# Side-chain changes in a minibinder against ParB

The target was the chromosome partitioning protein ParB from Bacillota, or one domain of it: MLIMEYRGTLSSAQAFAKSGRLEDWVHSYLKSDGNNREFSDGLKLLDRYFLGPIKMPLSLFSRCCGPEETMKWKVDADWFEKKVVMLENAIKTDTDMPPLIVHFVDDEFELNDGNHRLEAYSRLDSKEINVIIWITEKSEYELFLSKYSEFFK

The starting design was a 93-residue minibinder: RRRLRRRFLLVLRRSQRRVRRLREEDDDDPETEERVALVAFPMLMVMREMVRVFGGDDEDDRRFLRSVFREFRAVQAEFGLSGIDLDFLFALF

The predicted pose of the binder on its target:
């Protein structure tokens, strides 16, 4: 068995997934580069399905955090812009970026991690984005597969 | 079942303490808004899941939910978690 070292990158997440350890990568990420130990703690409360990383159309996902009046989590505009511009530059220089983390629940996607990255990719006119999907209920897992299995080819 | 209720409560309380600490560092730092949002999301996630897991007909579960919502509502008022949509949680009461 290979000893696999965590990195906060897409390539690391892909390697963990191939060895059947995708959930381990998610927790390592959230407790370190993702800076969200509370989310990791919440995820551990129940058994979940973890899928990906896979490329899916960017249009399936919407930000929930930002400076806009309609945002669920309204934040400072100048600070948000600063972070997005940094990520635009990282994308342009081919930085190995971590995938987004999204929840499939009630037949919808909720973006949990990656609001700044989603905005940066959107500004650069990307059509697709790498995501990890987590799902709690078996019926929702089956629904997801019935609708989105083509993206696993 | 009692153990699962305790685990949910502990995660929620840990998140609440983190938000409290962030607000106590309240200053002109524009990053504070994003840091609070970062923690508020998992709190909302946990609250929504508590409703899904404990929102049935079991009396102990309903009693547990009522006590948690009372505790969380007081913390929300104290720390100004106005960005959290709790309408779906309050539908139980």
């Amino acid at each position: 068995m290979l000893i696999m070292e965590y990195r906060g990158t897409l390539s690391s997440a892909q390697a963990f997934a191939k060895s059947g350890r995708l959930e381990d990568w998610v927790h390592s990420y959230l407790k370190s580069d993702g800076n969200n130990r509370e989310f990791s703690d919440g995820l551990k409360l129940l058994d979940r399905y973890f899928l990906g990383p896979i490329k899916m159309p960017l249009s399936l996902f919407s930000r929930c955090c930002g400076p806009e009046e309609t945002m669920k989590w309204k934040v400072d505009a100048d600070w948000f812009e600063k972070k997005v511009v940094m990520l635009e530059n990282a994308i342009k220089t081919d930085t190995d970026m971590p995938p987004l983390i999204v929840h499939f629940v009630d037949d919808e996607f909720e973006l949990n991690d990656g609001n700044h990255r989603l905005e940066a990719y959107s500004r650069l006119d990307s059509k697709e984005i790498n995501v990890i999907i987590w799902i709690t209920e078996k019926s929702e897992y089956e629904l997801f597969l019935s609708k989105y299995s083509e993206f696993f080819k | 079942r009692r153990r699962l209720r305790r685990r949910f409560l502990l995660v929620l309380r840990r998140s609440q303490r983190r938000v409290r600490r962030l607000r106590e560092e309240d200053d002109d730092d524009p990053e504070t808004e994003e840091r609070v949002a970062l923690v508020a999301f998992p709190m909302l996630m946990v609250m929504r899941e508590m409703v899904r897991v404990f929102g049935g007909d079991d009396e102990d579960d309903r009693r547990f939910l009522r006590s948690v919502f009372r505790e969380f509502r007081a913390v929300q008022a104290e720390f100004g978690l106005s960005g959290i949509d709790l309408d779906f949680l309050f539908a139980l009461f």

The binder's first helix lay against target Glu38, Asp41, Leu45 and Leu46. Its second ran from target Trp79, past Trp73 and Phe39, to a charged patch containing Arg48, Glu110 and Glu140. All structures and outcomes here were computed rather than measured. Each mutant was compared with the parent sequence, meaning the best design up to that point.

## 1. Arg7→Ile

Arg7, in the binder's first helix, touched target Leu45 and hydrogen-bonded to the backbone of target Lys44. In this binder, isoleucine there reduced predicted binding. Ile7 lost the bond and only grazed Leu45, although those losses alone need not explain the result. The change was dropped.

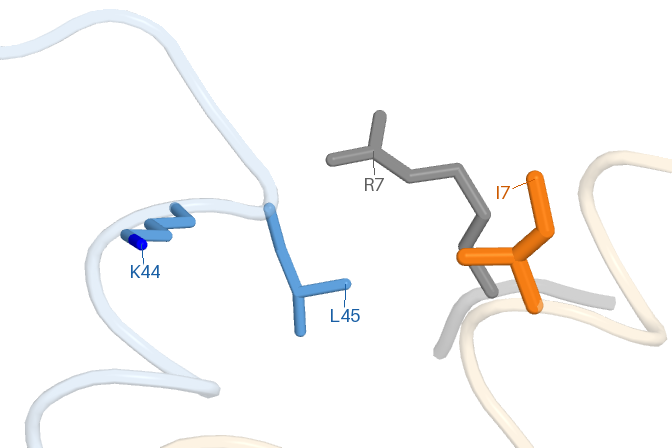
Arg7→Ile beside target Lys44 and Leu45, with the old side chain gray, the new one orange and target residues blue. Throughout, dashed lines are the polar contacts of just the one model drawn; the text goes by what most predictions agree on, which may be fewer bonds.

## 2. Ala40→Tyr

Ala40, in the binder's second helix, rested against target Trp73. Predicted binding with tyrosine was preserved. Tyr40 also met Trp73, but binder Leu44 lost that contact, suggesting that the larger ring merely traded one interaction for another. Alanine stayed.

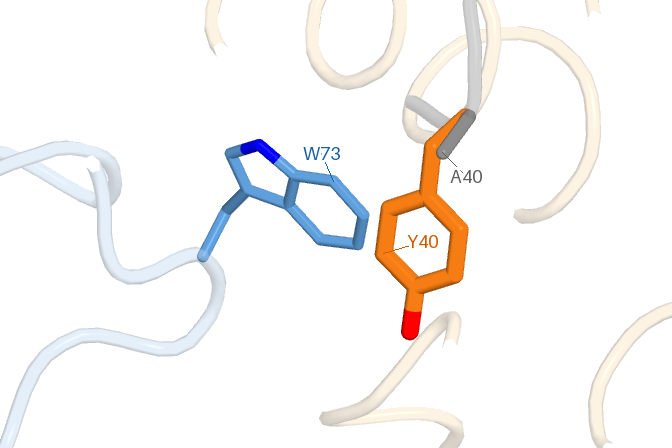
Ala40→Tyr beside target Trp73.

## 3. Pro42→Thr

Binder Pro42 sat midway along the second helix, against target Glu38 and Phe39. Threonine left the design a stronger predicted binder. Thr42 kept both contacts and hydrogen-bonded to the Phe39 backbone, while binder Arg35 gained a bond to target Asn35. The added bonds may have helped, as may removing a proline from within a helix. This mutant became the parent sequence.

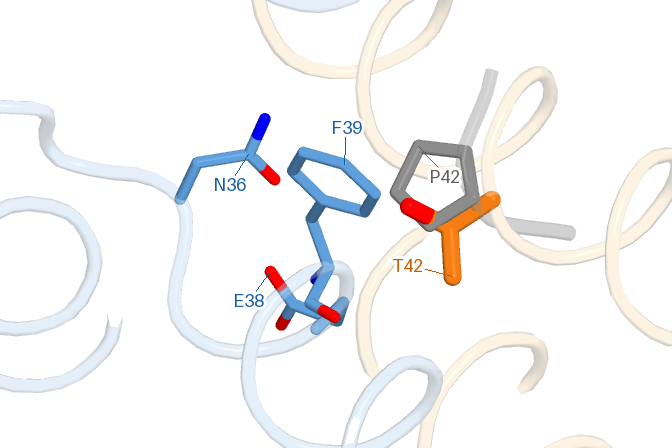
Pro42→Thr with target Asn36, Glu38 and Phe39.

## 4. Arg7→Met, Phe41→Thr and Arg52→Met

Binder Arg7 contacted target Lys44 and Leu45, Phe41 lay against target Trp73 and Asn112, and Arg52 formed salt bridges with target Asp106 and Glu140. The combined effect on modelled binding was neutral. Met7 brushed Leu45, Thr41 hydrogen-bonded to Trp73, and Met52 leaned on target Glu137. New contacts may have offset lost ones. None of the changes was kept.

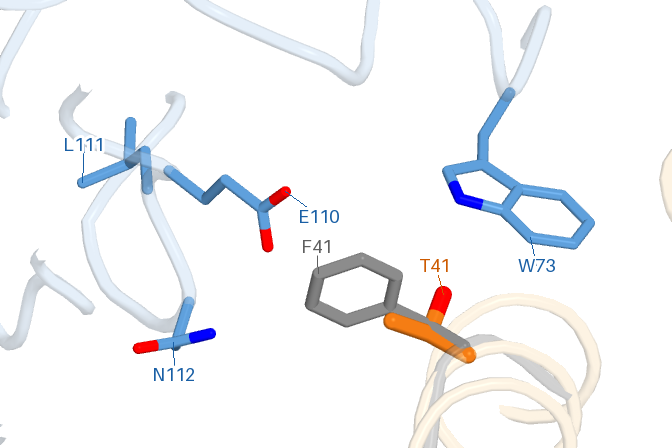
Phe41→Thr with target Trp73, Glu110, Leu111 and Asn112.

## 5. Arg35→His

Binder Arg35 touched and hydrogen-bonded to Asn35 in a target loop. Modelling suggested that histidine did not affect recognition of the target. His35 only skimmed target Asn35 and Glu38, so the bond probably contributed little. Arginine remained.

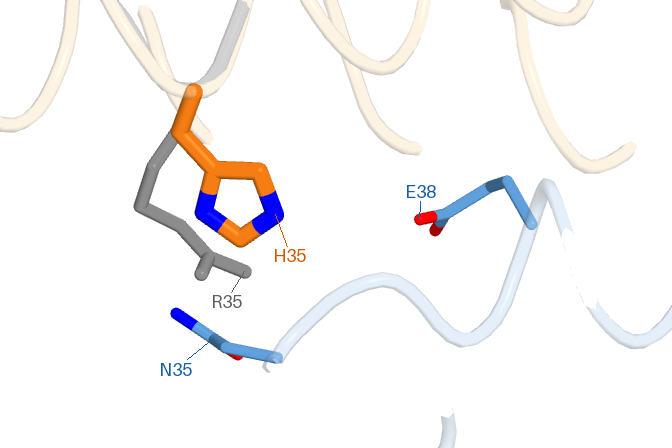
Arg35→His near target Asn35 and Glu38.

## 6. Arg7→Tyr, Glu31→Met and Arg35→Ser

In the parent sequence, Arg7 met target Lys44 and Leu45, Glu31 met target Trp79, and Arg35 met target Asn35. With all three changed, the binder was expected to bind less avidly. Tyr7 scarcely reached Leu45, Met31 stayed on Trp79, and Ser35 had no lasting contact. No single change could be blamed, and the set was discarded.

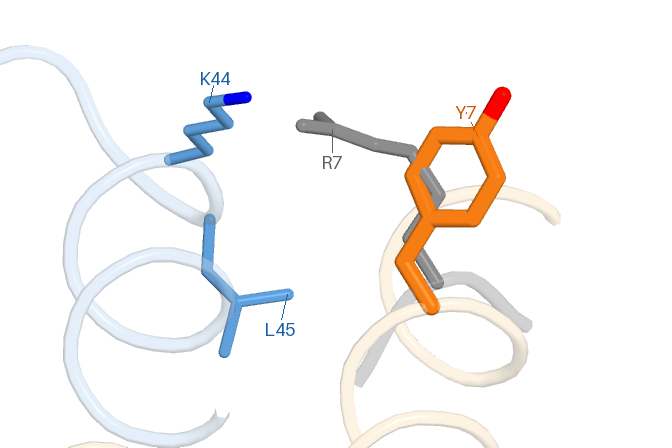
Arg7→Tyr beside target Lys44 and Leu45.

## 7. Ser15→Arg, Glu34→Gly and Glu49→Pro

Binder Ser15 grazed target Glu38, and Glu49 paired with target Arg48. Binder Glu34 touched target Val75, hydrogen-bonded to Trp79 and His116, and formed a salt bridge with Lys83. In this binder, the three changes sharply reduced predicted binding. No reliable pose emerged, so new contacts could not be read. Glycine and proline both tend to destabilize helices, and here they also removed salt bridges, either of which might have mattered. The parent sequence stood.

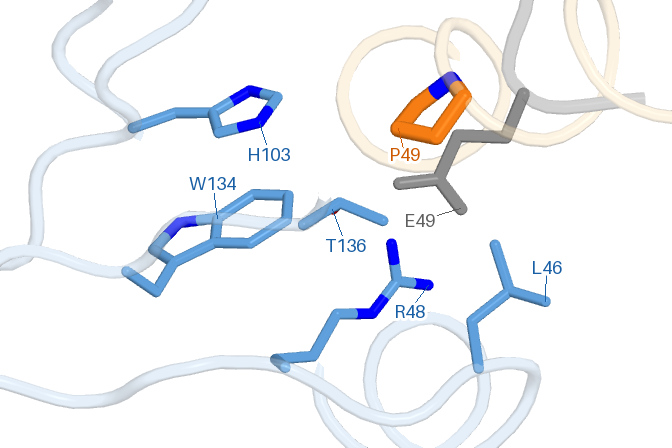
Glu49→Pro with target Leu46, Arg48, His103, Trp134 and Thr136.

## 8. Leu38→Arg

Binder Leu38 made only glancing contact with target Asn36. Computed binding with arginine was preserved. Arg38 settled against Asn36 and bonded to the backbone of target Asn35, but it also approached target Lys83, whose like charge may have cancelled the gain. Leucine was retained.

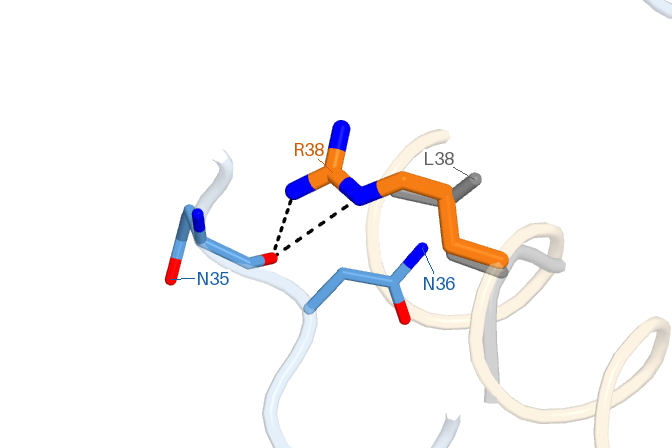
Leu38→Arg beside target Asn35 and Asn36.

## 9. Arg18→Lys

Arg18, in the binder's first helix, formed a salt bridge with target Glu38. Lysine left the design an about equally good binder in the prediction. The shorter Lys18 hardly reached Glu38, suggesting that the bridge was dispensable. The change was not adopted.

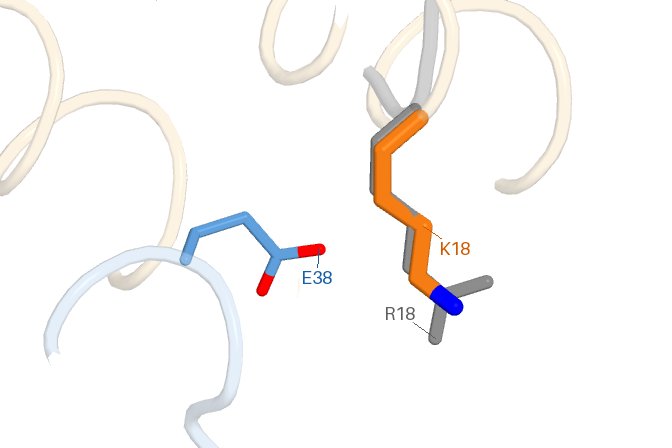
Arg18→Lys beside target Glu38.

## 10. Leu4→Phe, Arg35→Phe and Leu44→Ile

Binder Leu4 brushed target Leu45, Arg35 bonded to target Asn35, and Leu44 rested on target Trp73. The effect of these changes on predicted binding was strongly negative. Phe4 pressed against target Leu45 and Leu46, while binder Phe8 lost Leu46 and Val11 lost Leu45. Phe35 and Ile44 made only marginal contacts. Disturbed hydrophobic packing along both helices was a plausible cause, and the mutant was set aside.

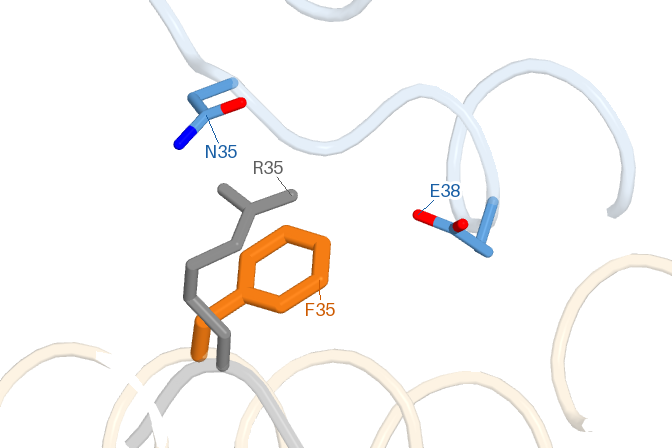
Arg35→Phe near target Asn35 and Glu38.

## 11. Val53→Gln

Val53, late in the binder's second helix, touched target Leu46. Modelling suggested that glutamine made little difference to recognition. Gln53 kept that contact and hydrogen-bonded to target Glu137, perhaps gaining no more than it paid to shed water. Valine stayed.

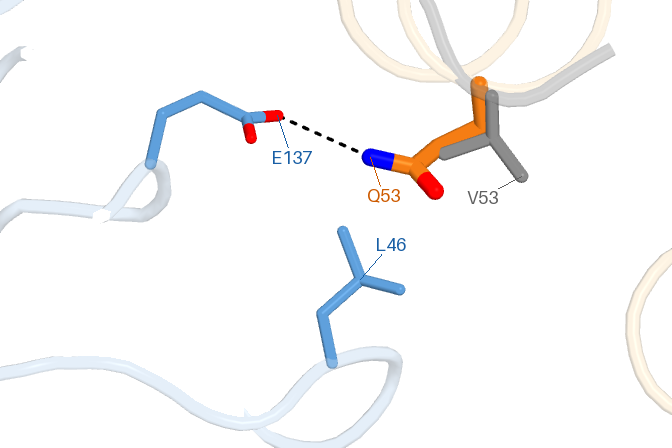
Val53→Gln with target Leu46 and Glu137.

## 12. Glu34→Tyr, Arg35→Ser and Thr42→Lys

Binder Glu34 made polar links to target Trp79, Lys83 and His116, Arg35 to target Asn35, and Thr42 to the backbone of target Phe39. With these changes, the binder was predicted to bind far less avidly. Tyr34 fitted against target Cys65, Val75, Trp79 and His116, but of its polar links only that to His116 survived. Ser35 made no steady contact, and Lys42 lost the backbone bond. The combined polar losses probably outweighed the added packing. Nothing was carried forward.

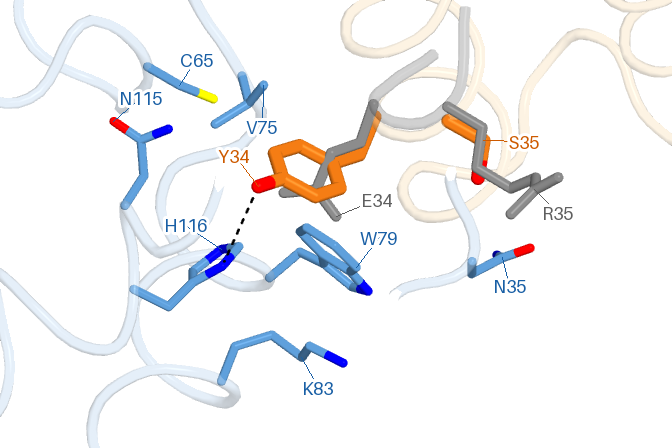
Glu34→Tyr and Arg35→Ser with target residues including Asn35, Trp79, Lys83 and His116.

## 13. Pro30→Glu, Glu31→Trp and Glu34→Met

Binder Pro30 touched target Asp76 and Trp79, Glu31 also touched Trp79, and Glu34 held its polar network nearby. In this binder, the changes reduced modelled binding. Trp31 remained on Trp79, but Glu30 brought a negative charge close to Asp76, and Met34 lay against target Cys65 and Val75 without polar bonds. Repulsion and the lost network may both have contributed. The parent sequence was kept.

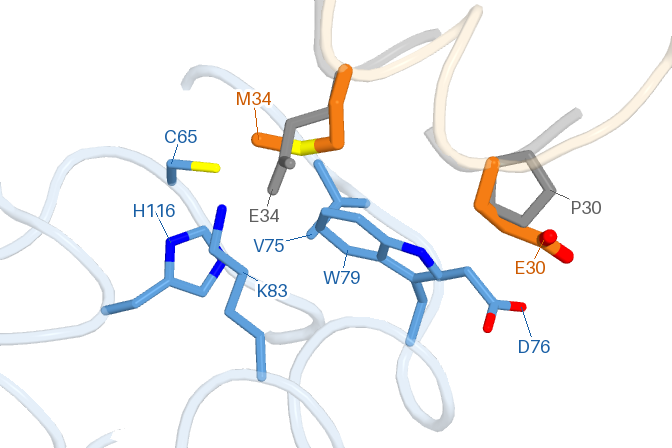
Glu34→Met and Pro30→Glu with target Cys65, Val75, Asp76, Trp79, Lys83 and His116.

## 14. Arg7→Pro

Binder Arg7 still contacted target Leu45 and the Lys44 backbone. Predicted binding with proline was preserved. Like isoleucine earlier, Pro7 lost the bond and only grazed Leu45, so the bond appeared inessential, and these contacts did not explain why isoleucine had fared worse. Proline was not adopted.

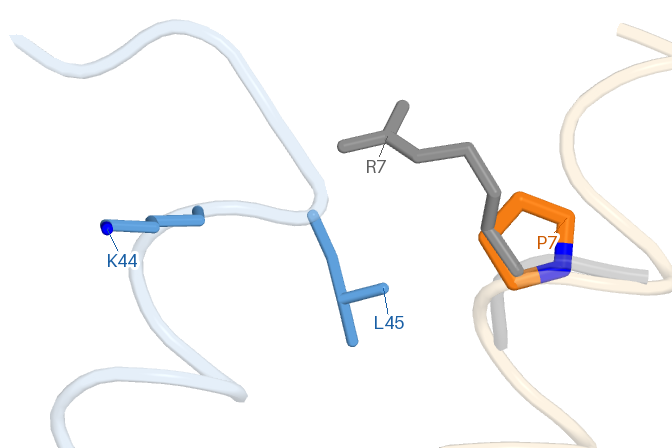
Arg7→Pro beside target Lys44 and Leu45.

## 15. Arg7→Ala, Ala37→Gln and Met45→Ile

Binder Arg7 met target Lys44 and Leu45, Ala37 touched target Trp73, and Met45 lay among target Phe39, Gly42 and Trp134. The three changes left the design a stronger predicted binder. Gln37 kept Trp73 and hydrogen-bonded to the backbone of target Lys74, while the backbone of binder Phe79, in the third helix, bonded to target Lys72. Ala7 and Ile45 touched the target only lightly. The new bonds may have outweighed the looser packing, but no change was tested alone. This mutant became the parent sequence.

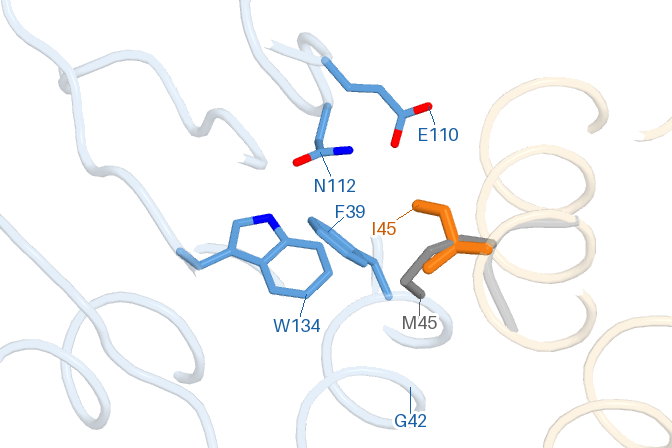
Met45→Ile with target Phe39, Gly42, Glu110, Asn112 and Trp134.

## 16. Ile84→Leu

Ile84, in a binder loop, had no persistent target contact in the parent sequence. The effect of leucine on computed binding was neutral. Leu84 just brushed target Trp73, probably too lightly to matter, and contacts elsewhere were both gained and lost. Isoleucine remained.

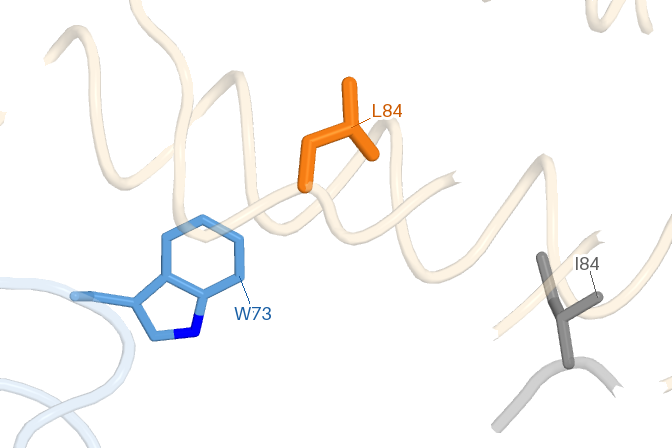
Ile84→Leu near target Trp73, with the old binder laid onto the new pose.

## The final design and the target's preferences

The best design was mutant 15, which differed from the start by Arg7→Ala, Ala37→Gln, Pro42→Thr and Met45→Ile: RRRLRRAFLLVLRRSQRRVRRLREEDDDDPETEERVQLVAFTMLIVMREMVRVFGGDDEDDRRFLRSVFREFRAVQAEFGLSGIDLDFLFALF

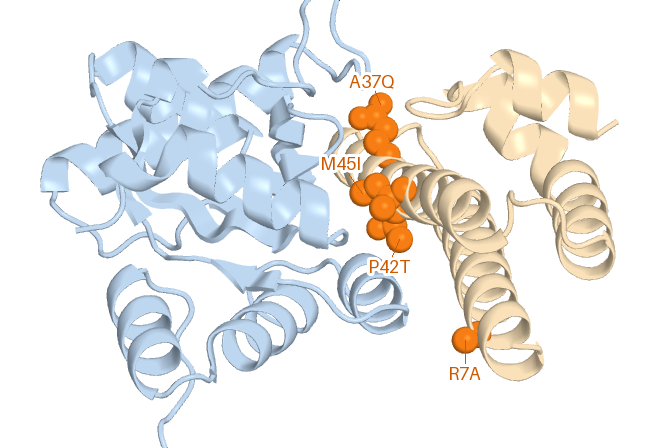
The final complex, with the target pale blue, the binder pale orange and side chains that differ from the start as orange spheres.

The predictions favored a binder that kept hydrophobic side chains on two patches: Phe8, Val11 and Val46 around target Leu45 and Leu46, and Ala40, Phe41 and Leu44 around target Trp73. They also favored designs whose uncharged polar residues reached the target backbone, namely Thr42 at Phe39 and, as part of a set, Gln37 at Lys74. Binder Glu34 appeared well matched to target Trp79, Lys83 and His116; every mutant lacking it fared worse, although each carried other changes. Binder Arg48, Glu49 and Arg52 complemented the charged patch, while positions 18, 35, 38, 40, 53 and 84 each tolerated a substitution without gain.

Judging from the combined mutants, the predictions disfavored glycine or proline within the second helix, an acid beside target Asp76, lysine at binder position 42, and bulk that disturbed the packing on target Leu45 and Leu46.